The site on adenylate kinase posed a problem of mixed chemistry. Exposed aliphatic side chains lay among charged residues and loop backbone, so a binder had to cover greasy surface without leaving the neighboring polar groups buried and unpaired. All structures and effects on binding described here were inferred by computation, and none was observed experimentally.

Target sequence: MLNIVIFGAPGSGKGTQSERIVEKYGINHISTGDVLRAEIKNGTELGKTAKGYIDQGQLIPDELMVDILASVFDSFKDSKGVIFDGFPRTIPQAEALKVMLKERGQDISVMLDLDVPEEELMTRLIKRGKESGRADDNEETIKKRLVVYNTQTSPLKEYYKGEGKYQHINGLGTMEGIFEDICKAVDTL

Starting minibinder, 63 residues: SYKELIKKYSKRFKINFESGITIDQLVKYYEKFKEKYKKEGLSDEEIFDKFNIEKYIEYLEYQ

In silico complex, binder last:
Amino acid sequence: MLNIVIFGAPGSGKGTQSERIVEKYGINHISTGDVLRAEIKNGTELGKTAKGYIDQGQLIPDELMVDILASVFDSFKDSKGVIFDGFPRTIPQAEALKVMLKERGQDISVMLDLDVPEEELMTRLIKRGKESGRADDNEETIKKRLVVYNTQTSPLKEYYKGEGKYQHINGLGTMEGIFEDICKAVDTL
Amino acid sequence: SYKELIKKYSKRFKINFESGITIDQLVKYYEKFKEKYKKEGLSDEEIFDKFNIEKYIEYLEYQ
Repeated sequence: MLNIVIFGAPGSGKGTQSERIVEKYGINHISTGDVLRAEIKNGTELGKTAKGYIDQGQLIPDELMVDILASVFDSFKDSKGVIFDGFPRTIPQAEALKVMLKERGQDISVMLDLDVPEEELMTRLIKRGKESGRADDNEETIKKRLVVYNTQTSPLKEYYKGEGKYQHINGLGTMEGIFEDICKAVDTL
Repeated sequence: SYKELIKKYSKRFKINFESGITIDQLVKYYEKFKEKYKKEGLSDEEIFDKFNIEKYIEYLEYQ
């Protein structure tokens, strides 16, 4: 079973690389955002509960997020594995994910860290903001987002390093070159 | 009236403030979001609900 956690800052190209990984290795994709949208839209019991937290301005508890992801994980028939996109985001979530997989005789194979230098992310996000007209497209706001991203993800990188599952991917270069580096990392597992 | 709605649901938008987005920025972004989805026939209530969910997901994804 090939179970991947993929990390990448806003503007890193993580979404595109995730799609290519899914196609090449025949694994399923779990995006936290897409899963939440679907569960809420479909009115599942887990989706209704999650919606309640969102409506009250409260964070969805880590256990509920893992239950939602577990439900989606279990829905994949004859799966070769899963790529987790946007999860985990906290140490309790990472521990809960480990437990959920272990209960199914599985584990995380690798955590891919798609690393793009801040200057390059800034250039991409400013350009995207100008084209979309988003209110949060200025340099100051983007810098604050990147600080938050780095602060929240640093403990998770150390967590996966401690388990021998961390893999740095240089996110500079062509999408094809970056994908080749990803494949080298995955193929050595 | 959108600012009044934000004040009423300030707990929901607290997450966005912790990400560094001001109320004025959020109002501006909501107006663009609203224009997009009015063209698709969504009611104001449906649009606000969708916006709230999308901002929460954006917070989770750090964008």

The binder faced the site mainly with its third helix, its first helix lying at one edge. Each step applied one or two replacements to the incumbent, the best design up to that point.

## Step 1: I47V

With I47V, in the binder's third helix, predicted affinity rose sharply. Neither isoleucine nor valine kept a steady contact with the target, so the contacts did not explain the gain. Removing one carbon may have altered the binder's own packing. This variant became the incumbent.

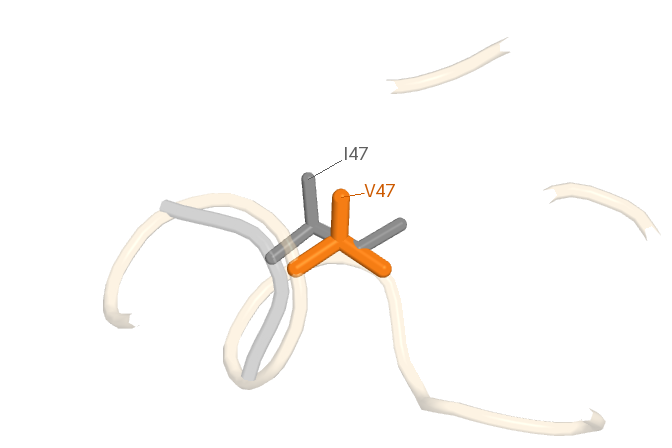
The binder's I47V, with the old side chain gray and the new one orange; target residues, blue in the close-ups, are too distant to appear here. Only one of the repeated predictions is pictured each time, with dashes for its possible hydrogen bonds; the text follows the consensus of the predictions, so the two can differ.

## Step 2: I53Q

The replacement I53Q, also in the third helix, was predicted to be harmless. Isoleucine had rested against the target's I40 and K51, whereas glutamine reached only I40. Elsewhere, the binder's K55 came near the like-charged target R134. The position apparently tolerated a polar side chain of similar size, but with nothing gained, I53 stayed.

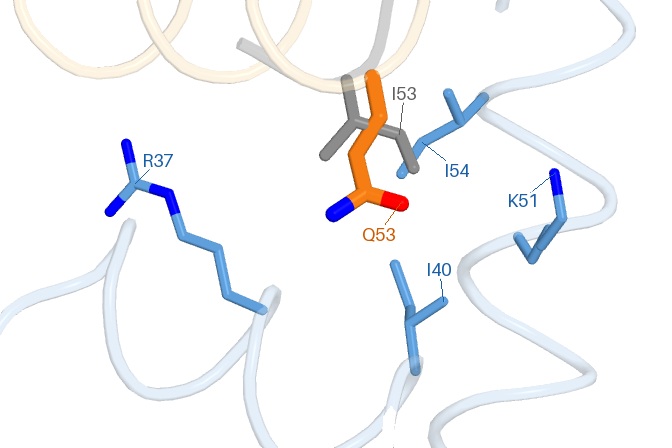
I53Q beside target residues R37, I40, K51 and I54.

## Step 3: Y29K/Y56E

Predicted affinity fell steeply with Y29K/Y56E. In the incumbent, Y29 on the second helix hydrogen-bonded to the target's D136. Y56, on the third, lay against the target's I54 and I60 and hydrogen-bonded to the backbone of its Q58 and I60. The variant could not be placed reliably on the target, so its new contacts were unknown. A carboxylate would plausibly suit that aliphatic patch poorly, but either replacement could have been responsible. Both were discarded.

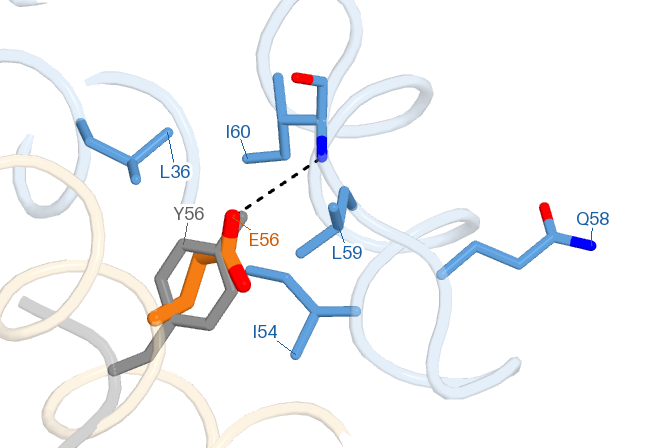
Y56E with target residues L36, I54, Q58, L59 and I60.

## Step 4: Y59W

Y59W left predicted affinity essentially unchanged. Both aromatic side chains leaned on the target's L59 from the third helix, and in the variant the backbone of binder Q63 added a hydrogen bond to target R89. The larger ring found no further partner, suggesting that tyrosine already covered the leucine adequately. Y59 was retained.

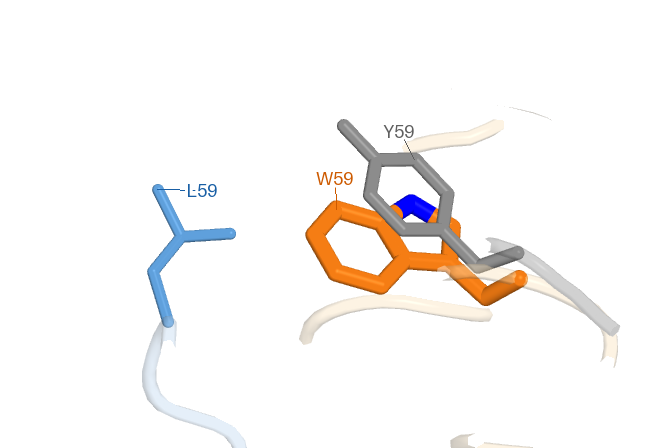
Y59W next to the target's L59.

## Step 5: Y29D

On its own, Y29D was predicted to be very harmful. It removed the tyrosine that had hydrogen-bonded to target D136, and no dependable binding arrangement emerged. Aspartate might have been repelled by the target's D136 and D137. However, oppositely charged lysine had also been part of a failed variant, so loss of the tyrosine itself, as a contact or as support for the fold, was an explanation that fitted both. The incumbent stood.

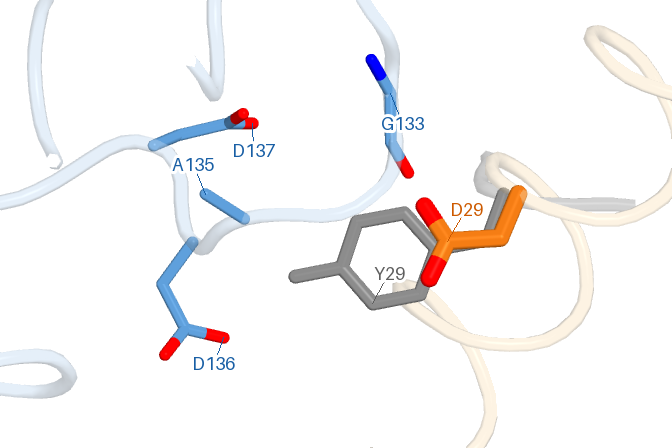
Y29D laid onto the earlier design's pose, near target residues G133, A135, D136 and D137.

## Step 6: Y56T

Y56T lowered predicted affinity. Threonine still touched the target's I54, but lost the packing on I60 and both hydrogen bonds to the loop backbone. The binder's Y62 also left target P10. New contacts from binder I15, K32 and E61, to target L59, G133 and G33 respectively, did not make up the difference. Although threonine also carries a hydroxyl, it was probably too short to span the patch and reach the loop, and it was rejected.

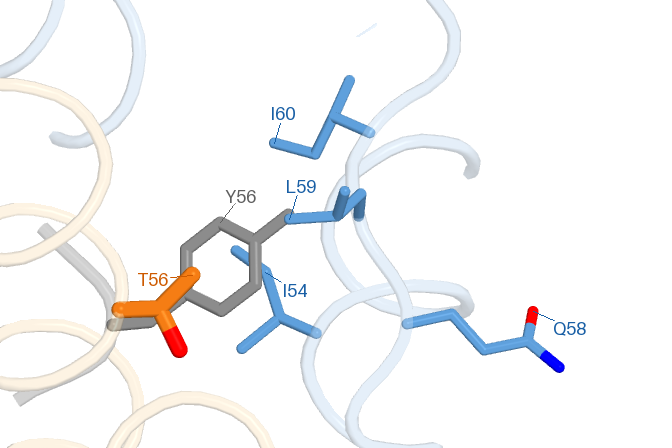
Y56T with target residues I54, Q58, L59 and I60.

## Step 7: D49E

Lengthening an acid in the third helix with D49E was predicted to be neutral. Glutamate preserved the salt bridge to the target's K51 and added some packing against it, but remained close to the negatively charged target D55. The balance of attraction and repulsion seemed little altered by one extra methylene, and D49 stayed.

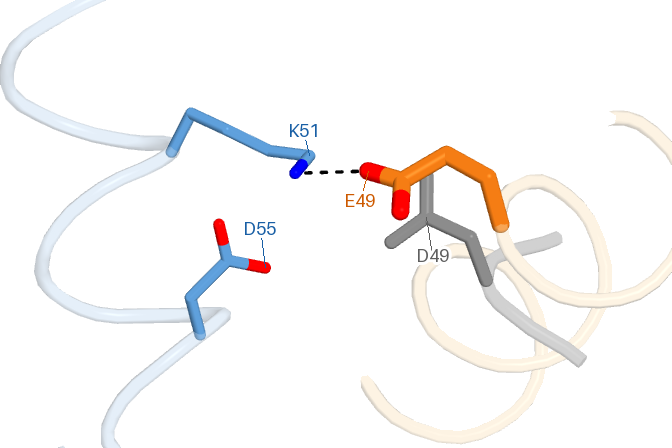
D49E near the target's K51 and D55.

## Step 8: I53W/Y62Q

A large fall in predicted affinity followed I53W/Y62Q, both in the third helix. I53 had sat against the target's I40 and K51, and Y62 against its P10, but the variant's position on the target was too uncertain to assign contacts. Tryptophan may have been too bulky for a space that accepted isoleucine and glutamine, though the pair did not separate that effect from the change at 62. Neither was kept.

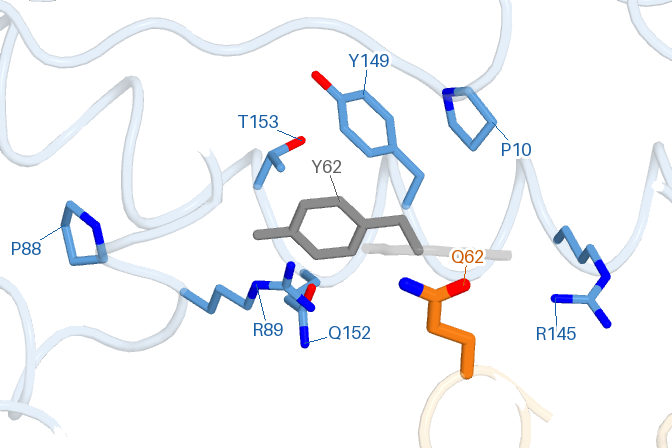
Y62Q laid onto the earlier design's pose, with target residues including P10, R89, R145 and Y149.

## Step 9: L60Y

L60Y made no appreciable difference to predicted affinity. Leucine, late in the third helix, had only grazed the target's T32, L36 and R89. Tyrosine packed against T32, M65 and R89 and hydrogen-bonded to Q93.

Other contacts shifted too. Binder K11 exchanged its packing on target Q56 for a backbone-to-backbone hydrogen bond with G57, while binder Y56 gained target L59 but lost its hydrogen bond to Q58. These trades may have offset the better filling at position 60, and the leucine remained.

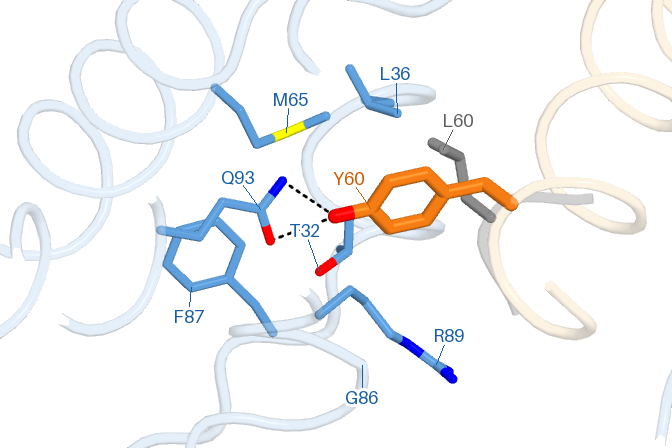
L60Y among target residues including T32, M65, R89 and Q93.

## Step 10: Y56F/L60F

The pair Y56F/L60F was predicted to be strongly harmful. F56 kept the packing on the target's I54 and I60 but, lacking a hydroxyl, made neither hydrogen bond to the loop. F60 packed against target T32, M65 and R89, and its backbone hydrogen-bonded to R89. The binder shifted as a whole: its K11 and R12 lost their packing on target Q56 and D55, while its F13 met G57.

Since a ring had been tolerated at 60, the missing hydroxyl at 56 was the likelier cause, although it was not tested alone. The pair was dropped.

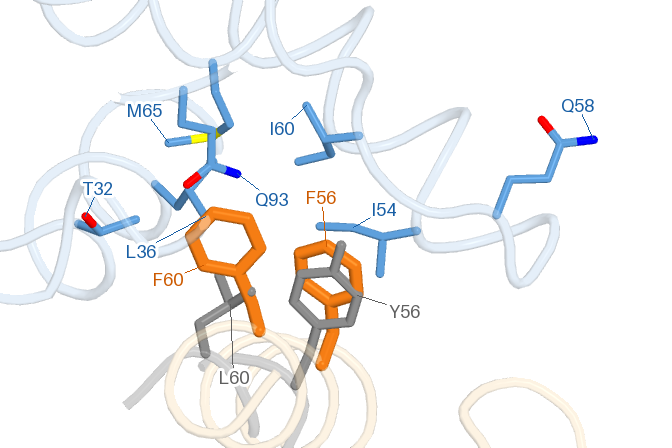
Y56F/L60F with target residues including T32, I54, Q58, I60 and M65.

## Step 11: Y62N

Predicted affinity rose with Y62N. Tyrosine had packed on the target's P10, whereas asparagine had no lasting contact, so the gain came from no visible new interaction. The ring may have been awkward to accommodate at the end of the helix. The result also made I53W the stronger suspect in step 8, though glutamine need not behave like asparagine. The incumbent now carried I47V/Y62N.

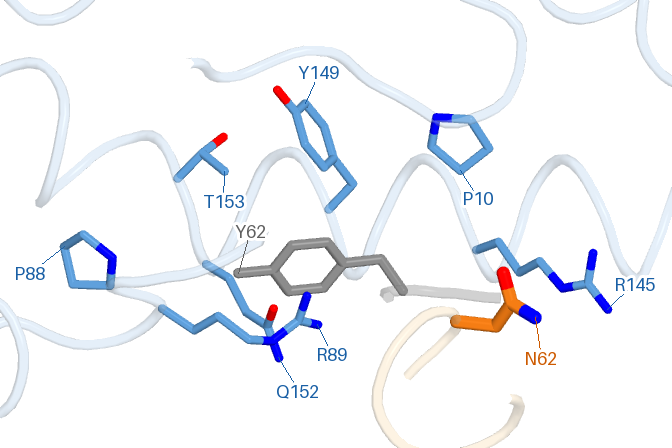
Y62N with target residues including P10, R89, R145 and Y149.

## Step 12: I15A

Shortening a first-helix side chain with I15A made predicted affinity fall sharply. Isoleucine had only brushed the target's G57, and alanine brushed G57 and L59. The losses were elsewhere: binder K11 no longer hydrogen-bonded to target Q56, and binder Y56 no longer packed on Q58. The binder's E58 also approached the like-charged target D136. I15 may therefore have helped hold the binder's helices in place, and it was retained.

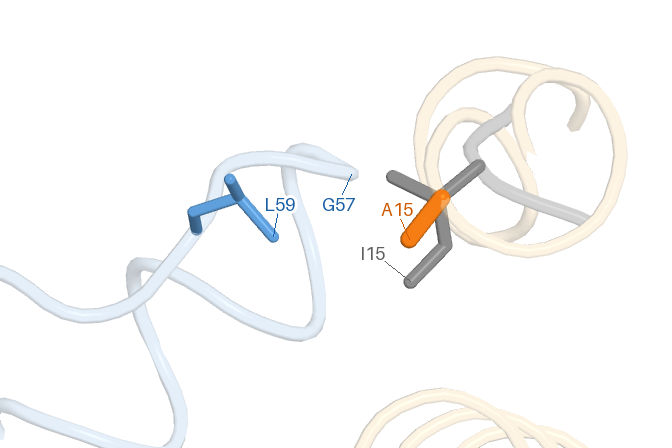
I15A beside the target's G57 and L59.

## Step 13: N52T/Y56T

N52T/Y56T was predicted to be harmful. At 52, in the third helix, light contact with the target's I54 and D55 dwindled to I54 alone. T56 again reached only I54, giving up the packing and backbone hydrogen bonds at target Q58 and I60. Binder I15 settled against target G57 and L59, and binder R12 neared the positive target K51. The resemblance to step 6 suggested that Y56T was enough to account for the decline, leaving the effect of N52T unclear. Neither was carried forward.

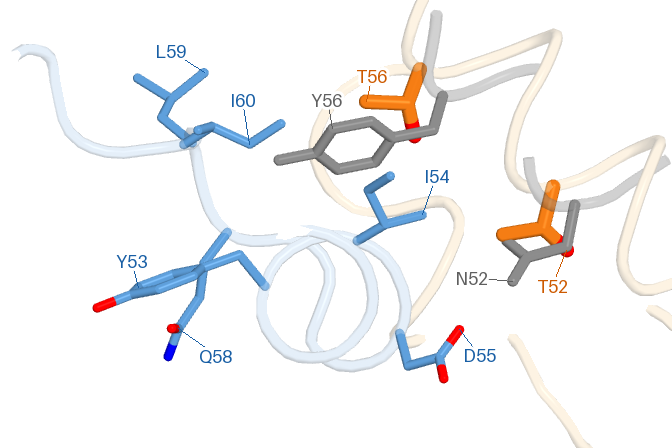
N52T/Y56T with target residues including I54, D55, Q58 and I60.

## Step 14: R12N/E61H

Under R12N/E61H, predicted affinity fell substantially. In the first helix, N12 kept arginine's packing on the target's D55 and added a hydrogen bond to its backbone. In the third, E61 had lightly touched target T32, G33 and R89, while H61 only skimmed R89. Binder I15 and Y56 gained contact with target L59, but the K11 hydrogen bond to target Q56 and the Y56 packing on target Q58 disappeared.

Each replacement removed a charge near an opposite one on the target, which might have mattered, but their effects could not be separated. The incumbent was unchanged.

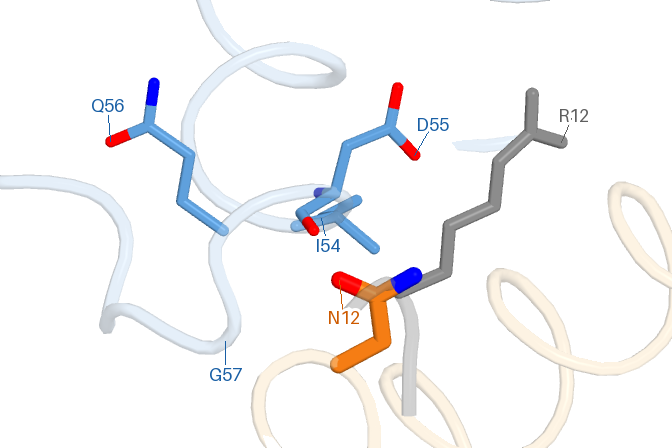
R12N near target residues I54, D55, Q56 and G57.

## Step 15: E46Q/N52V

E46Q/N52V, both in the third helix, was predicted to be helpful. Position 46 had no persistent target contact before or after, and valine at 52 touched the target's I54 and D55 as lightly as asparagine had. The contacts thus offered no explanation. A less polar neighbor for I54 or one less negative charge might have helped, but neither replacement could be credited alone. Both were kept.

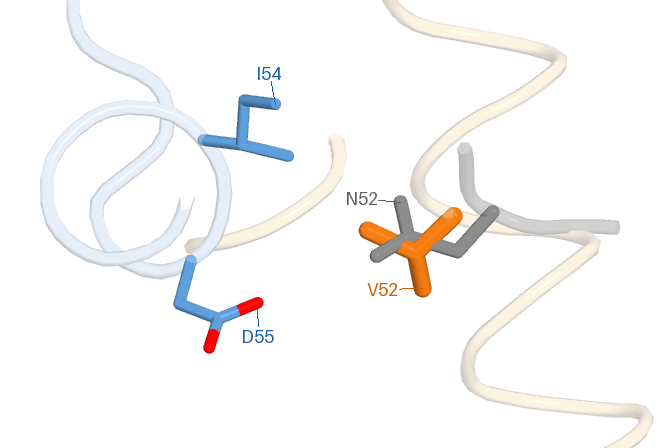
N52V beside the target's I54 and D55.

## Final design and site preferences

The best design overall carried E46Q/I47V/N52V/Y62N. Its predicted affinity was far above that of the start, and its interface was modelled with confidence.

Final sequence: SYKELIKKYSKRFKINFESGITIDQLVKYYEKFKEKYKKEGLSDEQVFDKFVIEKYIEYLENQ

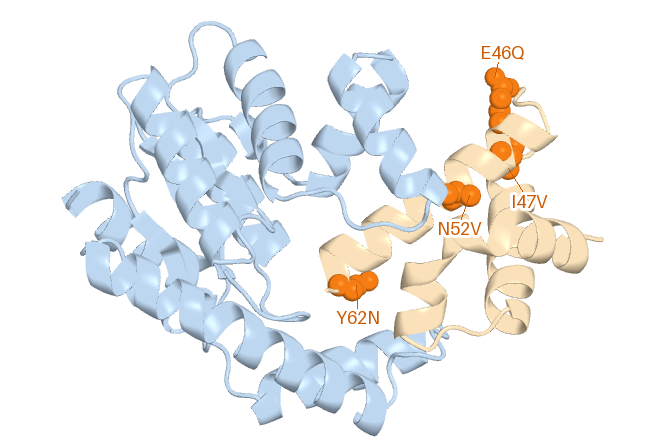
The final complex, with the target pale blue, the binder pale orange and side chains that differ from the start as orange spheres.

The predictions favored tyrosine at binder position 56, combining a ring against the target's I54 and I60 with hydrogen bonds to the backbone of its Q58 and I60. Around it, a medium-sized residue at 53 covered target I40, and an aromatic at 59 covered L59. Binder I57 lay on target G33, L36 and R37, and E54 paired with R37, though neither was varied. Either acid at 49 paired with target K51, and position 60 accepted leucine or tyrosine, with the final design's backbone at 60 and 63 hydrogen-bonding to target R89. At the edge, binder K11, R12 and K14 rested on target Q56, D55 and G57.

The predictions argued against shortening binder Y56 or I15 and against aspartate in place of Y29. Less certainly, because they were tested only in pairs, they disfavored phenylalanine at 56, tryptophan at 53 and the removal of the charges at 12 and 61. Extra contacts alone brought no predicted benefit. The gains came where the binder had little or no direct contact left to offer: valine at 47, asparagine at 62, and glutamine at 46 together with valine at 52.